# Tuning a minibinder against UPF0102 protein UT41_C0001G0004

The target was the bacterial UPF0102 protein UT41_C0001G0004: MTDHLQTGSLGEDVACAYLSSIGYTILSRNAREKFGEIDIIAKDPDGILVFVEVKTLSSPEFLFPEDNLTRAKFKKLSRTCLAYANAHPELVDSQLGWRIDLVAIVVNPPYSTTPDAHLFQYGKNNFAISHYKNISLA

Starting binder: MSVEQAEADAEERLAALRRKAREIYELFEDAKGNDEAKEKAKELMEEVKEEAEEIIEELREAGEEESYISFFAIQLNLIFLFLASMLAYVEAQ

Predicted starting complex, target first:
């Protein structure tokens, strides 16, 4: 049994490949900031700075109690992204700003029964991608 | 109900749904409860939909910010996606 699904690195690889395939430019992965880490930092096709949170749904790890959504965790994610944006003003368009997206990934589905899933082949495997744009606090 | 009370209730209900989903996953992993796991997964998918509607309405009525409600709704949808994908995998075999 390989360990890379347990570490989440495969999910991040797939997310980067997916984002690149739809015109995003990957700027950084696993960026460390003052309040935490950011999985993926990218520019979308319009030049908007996008911070991407990756969730791999084929393992129960995202269901662990420590991954429960709380207001505090949501605020911490937002603060981490804001800190990065403030530290890199050259990356932030003055009119378009920045946003946070979430990419959810299912590994090797036989097919998707969800209407919004995008089937994506990466290497020898297929993935179902759900991409939620702009989950930022307003 | 205050926004703080509504949030605490919502987070507790979300945590409960996540525990149930994890238990169903363990049944699939053990292979001993494939038929039982299918029934439970279908029941939980219905429960997630019903709970999502109720929780979202309660948060909105309490005056919670729409951006947070949307983010919370995504977390509920991830549980649904997990269960749907797991069920589709088993039924395709």
């Amino acid at each position: 049994m390989t360990d890379h699904l347990q570490t989440g690195s495969l999910g991040e690889d797939v997310a980067c490949a997916y984002l690149s395939s739809i015109g995003y430019t990957i700027l950084s992965r696993n960026a460390r900031e003052k309040f935490g880490e950011i999985d993926i930092i990218a520019k979308d096709p319009d030049g908007i700075l996008v911070f991407v949170e990756v969730k791999t749904l084929s393992s129960p790890e995202f269901l662990f109690p420590e991954d429960n959504l709380t207001r505090a965790k949501f605020k911490k994610l937002s603060r981490t992204c804001l800190a990065y944006a403030n530290a890199h003003p050259e990356l932030v368009d003055s009119q378009l700003g920045w946003r946070i997206d979430l990419v959810a990934i299912v590994v090797n589905p036989p097919y998707s029964t969800t209407p919004d899933a995008h089937l994506f082949q990466y290497g020898k495997n297929n993935f179902a991608i759900s991409h939620y744009k702009n989950i930022s606090l307003a | 109900m205050s926004v703080e009370q509504a949030e605490a209730d919502a987070e507790e209900r979300l945590a409960a749904l996540r525990r149930k989903a994890r238990e169903i996953y363990e049944l699939f992993e053990d292979a001993k409860g494939n038929d039982e796991a299918k029934e439970k997964a279908k029941e939980l998918m219905e429960e997630v939909k019903e709970e999502a509607e109720e929780i979202i309405e309660e948060l909105r009525e309490a005056g919670e910010e729409e951006s947070y409600i949307s983010f919370f709704a995504i977390q509920l949808n991830l549980i649904f996606l997990f269960l749907a994908s797991m069920l589709a995998y088993v039924e395709a075999q």

All structures and outcomes here were computed, not measured in experiments.

## 1. E11M+R18Y+F71I+F82M

In the starting binder, the first reference, Arg18 hydrogen-bonded to the backbone of target Phe62 and Phe64. Binder Glu11 touched target Thr70, while binder Phe71 and Phe82 covered hydrophobic patches around target Leu69 and Phe62, respectively. What these mutations produced was far weaker predicted binding.

The new Tyr18 still packed but made neither hydrogen bond, and Met11 hardly engaged. Ile71 stayed on its patch, whereas Met82 kept only target Leu63. Lost bonds and thinner packing probably both contributed.

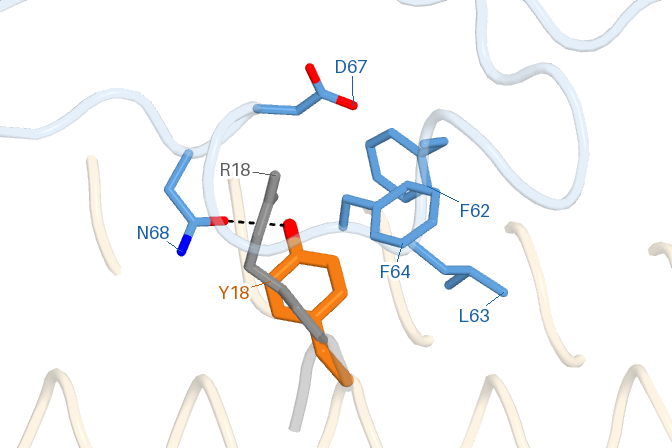
R18Y, with the old side chain gray, the new one orange, and target residues including Phe62, Leu63 and Phe64 blue. Dashes in these pictures mark polar contacts in a single prediction; the text counts only contacts that most of the models share.

## 2. I74T

Binder Ile74, in helix 3, rested against target Tyr132 and Ile135. The threonine variant was predicted to bind about as tightly as the reference and was not kept.

Thr74 retained both contacts, suggesting that a smaller branched side chain sufficed. Elsewhere, binder Asn77 lost its hydrogen bond to target Tyr132, while other polar contacts formed.

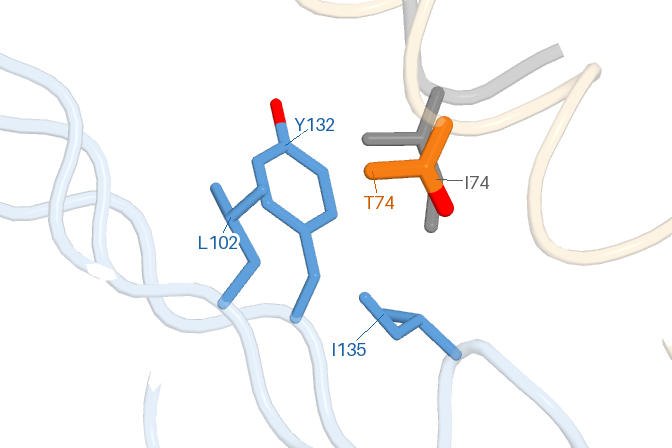
I74T beside target Leu102, Tyr132 and Ile135.

## 3. L14Y+L78V+L81Y+Y89W

Binder Leu78 sat among target Leu57, Phe62, Leu102 and Tyr132, and binder Leu81 met target Leu57 and Thr114. The binder's Leu14 had no steady partner, and its Tyr89 only grazed the target. Under this variant, the modelled interaction was strongly disfavoured.

No reliable bound arrangement emerged, so there were no new contacts to read. Shrinking one leucine while enlarging its neighbour may have spoiled the hydrophobic fit.

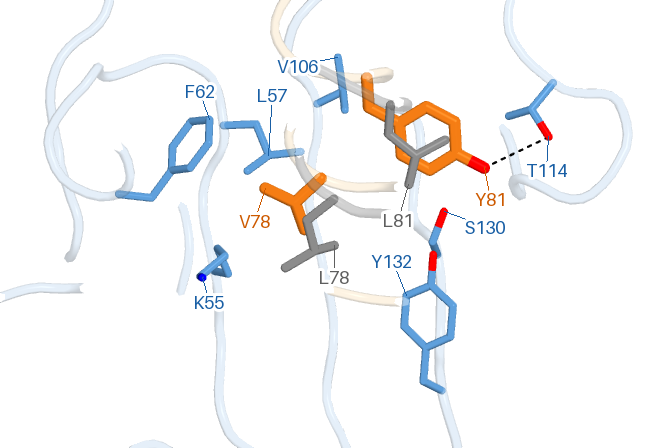
L78V+L81Y near target Leu57, Phe62, Thr114 and Tyr132.

## 4. E7M+E11R+F71Q+F82L

Binder Glu7 formed a salt bridge with target Arg71, and binder Glu11 touched target Thr70. Both binder phenylalanines lay on hydrophobic patches, with position 71 covering target Leu69, Phe74 and Ile135. The result was much weaker predicted binding.

The binder could not be placed with confidence. Plausibly, it suffered from losing negative charge near target Arg71 and from offering a polar glutamine to a greasy surface.

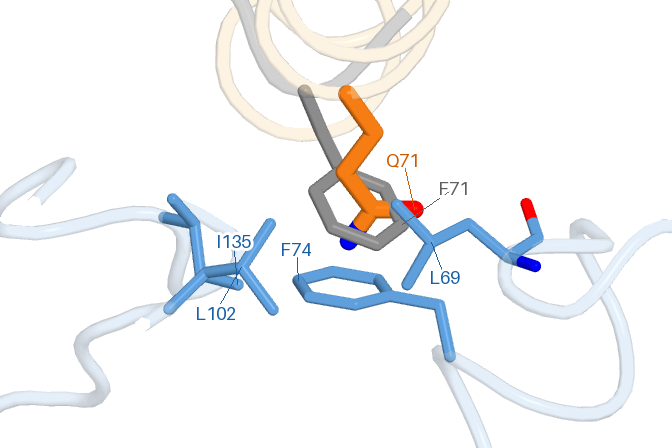
F71Q among target Leu69, Phe74, Leu102 and Ile135.

## 5. E11R+E64Q+A92S

Glu64, in a binder loop, also paired with target Arg71. Binder Glu11 and Ala92 touched target Thr70 and Pro110, respectively. This variant was modelled as a looser binder than the reference.

The binder shifted, its Gln64 only brushed target Arg71, and its Arg11 and Ser92 found no steady partners. Binder Arg18 also lost both backbone bonds. A poorer charge match with target Arg71 was one likely cause.

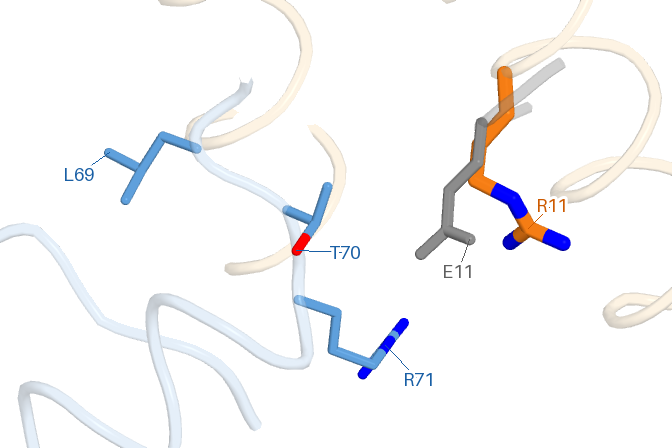
E11R next to target Leu69, Thr70 and Arg71.

## 6. R18I+R22L+Y68F+Y89E

In helix 1, binder Arg18 and Arg22 hydrogen-bonded to the target backbone along Phe62 to Phe64. Binder Tyr68 leaned on target Arg71, while binder Tyr89 made only glancing contact. With these mutations, binding was predicted to be disfavoured.

The new Ile18 and Leu22 touched target Leu63, and binder Phe68 stayed against target Arg71. Aliphatic side chains cannot donate hydrogen bonds, and the loss at position 18 was a likely culprit.

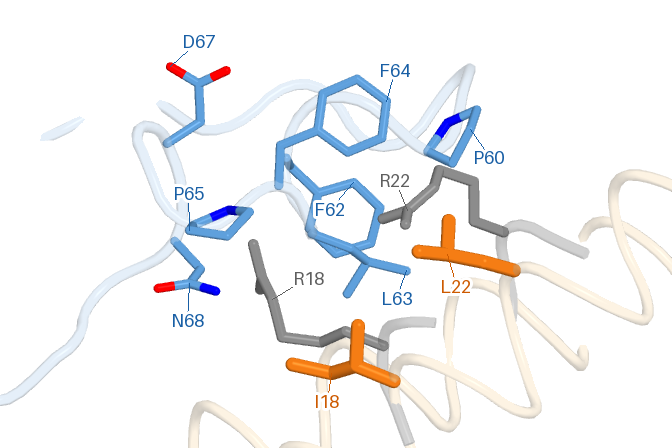
R18I+R22L facing target Phe62, Leu63, Phe64 and Asn68.

## 7. E11L+Y25T+I79W+L81Y

Binder Glu11, Tyr25 and Leu81 contacted target Thr70, Pro60 and the Leu57/Thr114 pair, respectively. Binder Ile79 had no steady contact. These mutations produced weaker computed binding.

The new Trp79 reached target Leu63, but binder Tyr81 lost target Leu57. The binder moved, and its Arg18 traded its usual backbone bonds for one to target Leu63. The added aromatic bulk may have pushed the helices out of position.

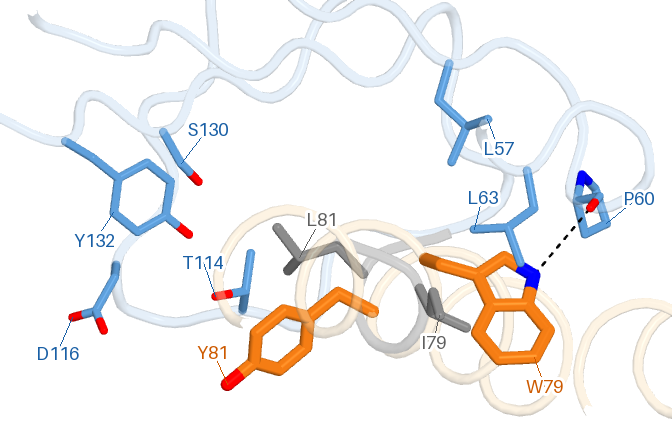
L81Y+I79W near target Leu57, Leu63 and Thr114.

## 8. Q75R

Binder Gln75, in helix 3, lay against target Leu69. The arginine variant was predicted to be a tighter binder and became the new reference.

Arg75 kept that packing and added hydrogen bonds to target Asn68 and the backbone of target Leu69. Arginine's longer reach and extra donors probably suited this loop, and here the gain belonged to a single mutation.

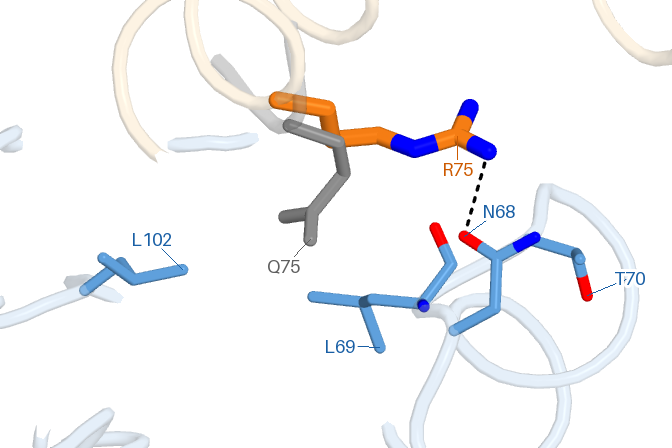
Q75R alongside target Asn68, Leu69 and Thr70.

## 9. L14M+E29K+A84Q+A88S

In the new reference, binder Ala88 touched target Pro110. Binder Leu14 and Ala84 only skimmed the target, and binder Glu29 had no steady partner. Under this variant, the predicted interaction was essentially unaffected, so the reference stayed.

Ser88 kept the proline contact, and the other new residues contributed little or no contact. These positions were probably peripheral enough to tolerate the swaps.

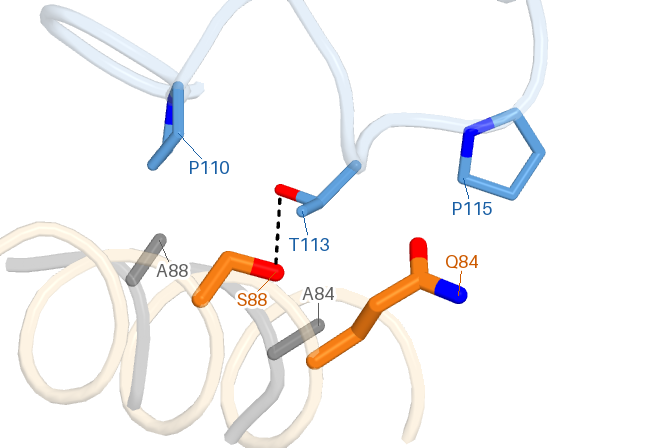
A88S+A84Q by target Pro110, Thr113 and Pro115.

## 10. R22L+Y68F+L81I

Binder Arg22 now rested on target Leu63, binder Tyr68 on target Leu137, and binder Leu81 on target Leu57 and Thr114. What this set produced was tighter predicted binding, and all three mutations were carried forward.

Leu22 of the binder spanned target Leu63 and Phe64, its Phe68 added target Arg71, and its Ile81 kept the same partners. Better nonpolar packing was a plausible reason, though no mutation was isolated. R22L and Y68F had also appeared in variant 6, suggesting that its loss came from the other mutations or the different background.

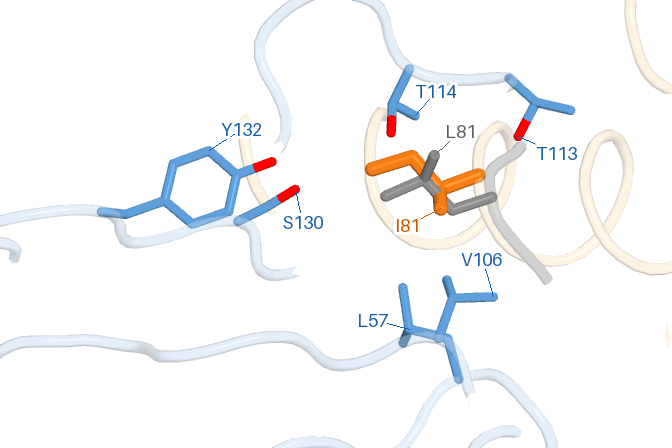
L81I amid target Leu57, Val106, Thr114 and Tyr132.

## 11. R18E

Binder Arg18 still bonded to the backbone of target Phe62 and Phe64 and lay against target Leu63 and Asn68. The glutamate variant was computed to bind more loosely than the reference.

Glu18 retained only target Leu63. A carboxylate cannot donate hydrogen bonds to backbone carbonyls, so this single change supported the idea that the arginine served as an anchor.

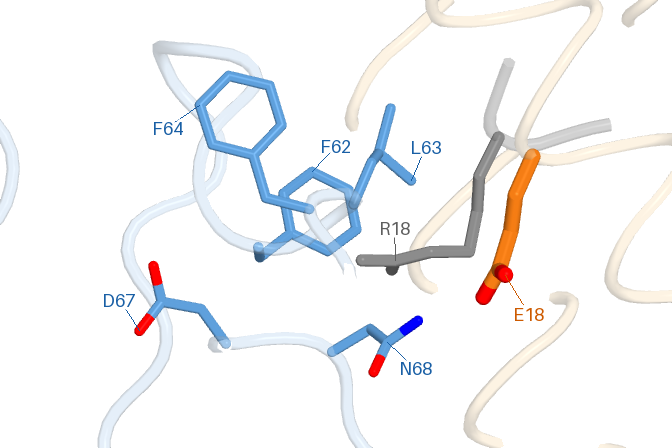
R18E opposite target Phe62, Leu63, Phe64 and Asp67.

## 12. E7D+I79V+A88G

Binder Glu7 paired with target Arg71, binder Ile79 grazed target Phe62, and binder Ala88 met target Pro110 and Tyr111. The modelled interaction was about the same under this variant, which was set aside.

Asp7 preserved the salt bridge, suggesting that either acid would serve. Val79 remained marginal, and Gly88 gave up most of the alanine's packing at no evident net cost.

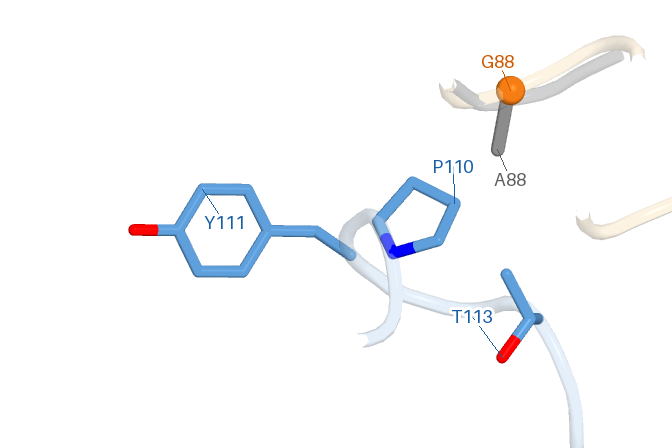
A88G near target Pro110, Tyr111 and Thr113.

## 13. L22R+Y25M+I74V+N77T

Binder Leu22 covered target Leu63 and Phe64, and binder Tyr25 touched target Pro60. Target Tyr132 had packing from binder Ile74 and a hydrogen bond from binder Asn77. These mutations gave weaker predicted binding.

Met25 and Val74 kept their partners, but binder Arg22 lost target Leu63 and binder Thr77 scarcely reached the tyrosine. The salt bridge from binder Glu64 also vanished. Any of these losses could have contributed.

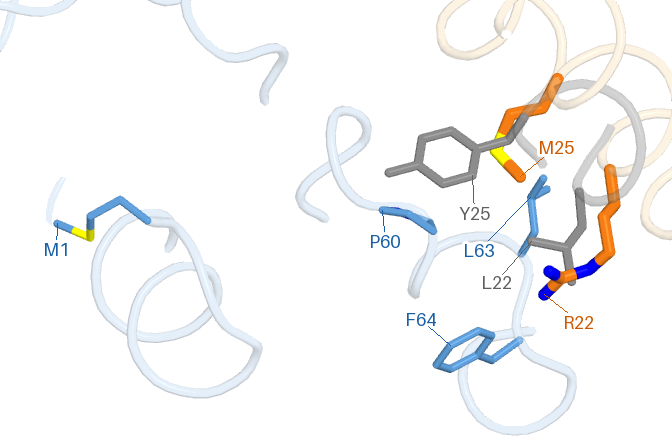
L22R+Y25M beside target Pro60, Leu63 and Phe64.

## 14. E7D+E57K+S85D+Y89K

Binder Ser85 touched target Val106 and hydrogen-bonded to target Thr113, while binder Tyr89 only brushed target Pro110. Binder Glu7 held its salt bridge, and Glu57, in helix 2, had no steady contact. This variant was predicted to bind more tightly than the reference and replaced it.

The new Lys89 hydrogen-bonded to target Ser58 and the backbone of target Val107 while lying against target Pro110. Binder Asp7 kept the bridge, Asp85 lost the serine's hydrogen bond, and Lys57 stayed unengaged. The long, flexible Lys89 seemed the likeliest contributor, but it was not tested alone.

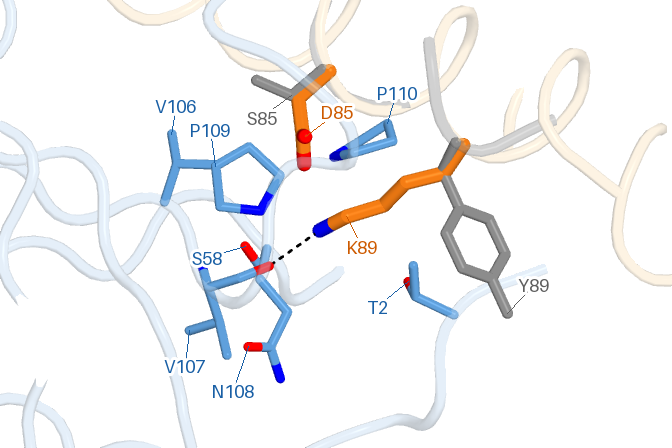
Y89K+S85D with target Ser58, Val106, Val107 and Pro110.

## 15. E11W+R18S+F68Y+Q93V

Binder Glu11 now bonded to the backbone of target Arg71, and binder Arg18 held its usual backbone bonds. Binder Phe68 contacted target Arg71, Lys75 and Leu137, while the binder's terminal Gln93 had no steady partner. Under this variant, the computed interaction was heavily disfavoured.

Trp11 and Ser18 lost those bonds, and Val93 stayed unengaged. Binder Arg75 and Lys89 also lost bonds to target Leu69 and Ser58, respectively. Binder Tyr68 gained one to the backbone of target Arg71, apparently too little to compensate.

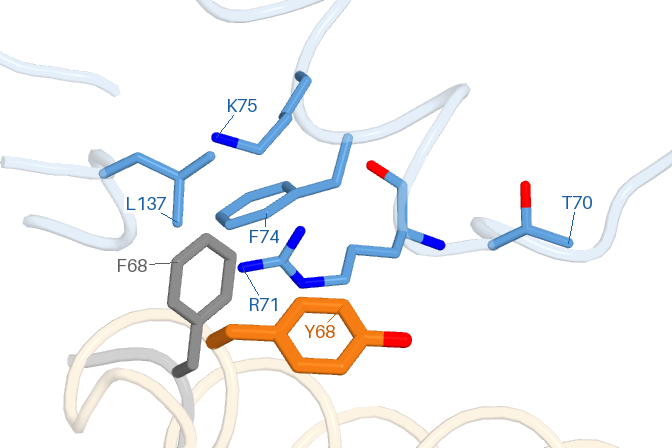
F68Y among target Arg71, Phe74, Lys75 and Leu137.

## 16. E11F+E64K+K89R+Q93L

Binder Glu11 and Glu64 both engaged target Arg71, binder Lys89 bonded to target Ser58 and Val107, and binder Gln93 had no steady contact. What these mutations produced was far weaker predicted binding.

The new Phe11 packed along target Leu69 to Arg71, and binder Arg89 bonded to the backbone of target Val107 and Asn108. However, binder Lys64 and Leu93 found no partners, and binder Arg75 lost its hydrogen bonds. Removing two acids and adding a positive charge near target Arg71 probably outweighed the new contacts.

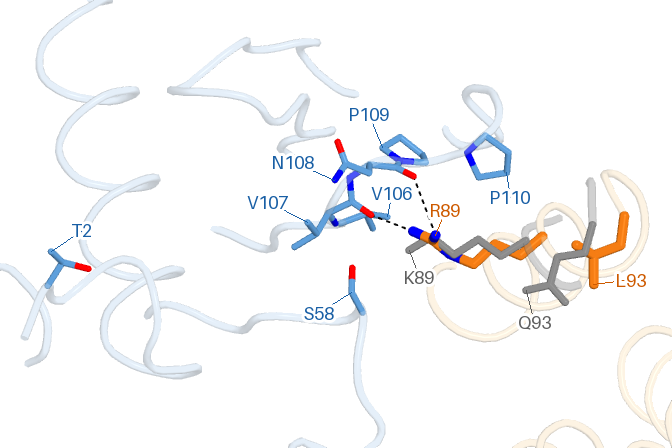
K89R+Q93L near target Ser58, Val107, Asn108 and Pro110.

## The final design and what the target wants

Variant 14 was the best overall, carrying E7D+R22L+E57K+Y68F+Q75R+L81I+S85D+Y89K. It was predicted to bind far better than the starting design, with a confidently modelled interface.

Final binder: MSVEQADADAEERLAALRRKALEIYELFEDAKGNDEAKEKAKELMEEVKEEAEEIIKELREAGEEESFISFFAIRLNLIFIFLADMLAKVEAQ

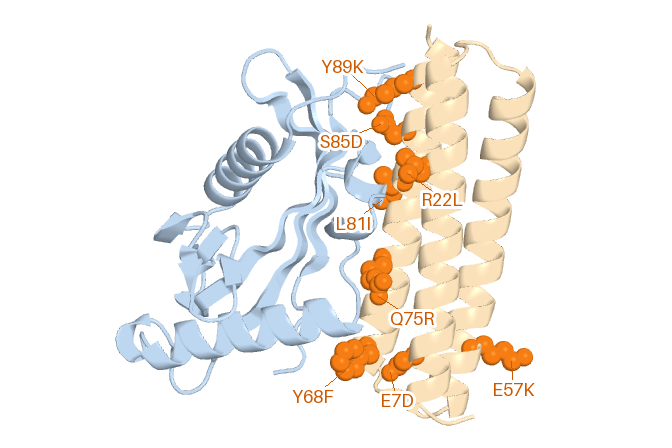
The final complex, with the target pale blue, the binder pale orange, and side chains that differ from the start as orange spheres.

The predictions favoured a hydrophobic face on binder helix 3, with Phe71 against target Leu69 and Phe74, and binder Leu78, Ile81 and Phe82 around target Leu57. Binder Leu22 and Phe68 extended that packing. The evidence for these residues came from combined mutations, so their individual shares remained uncertain.

Around that face, the models preferred long hydrogen-bond donors able to reach the target backbone. Binder Arg18 and Arg75 each had support from a single mutation, and binder Lys89 from a combined one. Acids at binder positions 7, 11 and 64 suited the area around target Arg71, with either aspartate or glutamate serving at 7. Binder positions 74, 84 and 88 tolerated modest changes.

The predictions argued against replacing binder Arg18, stripping the acids near target Arg71, shrinking binder Phe71, Leu78 or Phe82, or putting tyrosine at binder position 81. Every variant containing one of those changes was predicted to bind more weakly.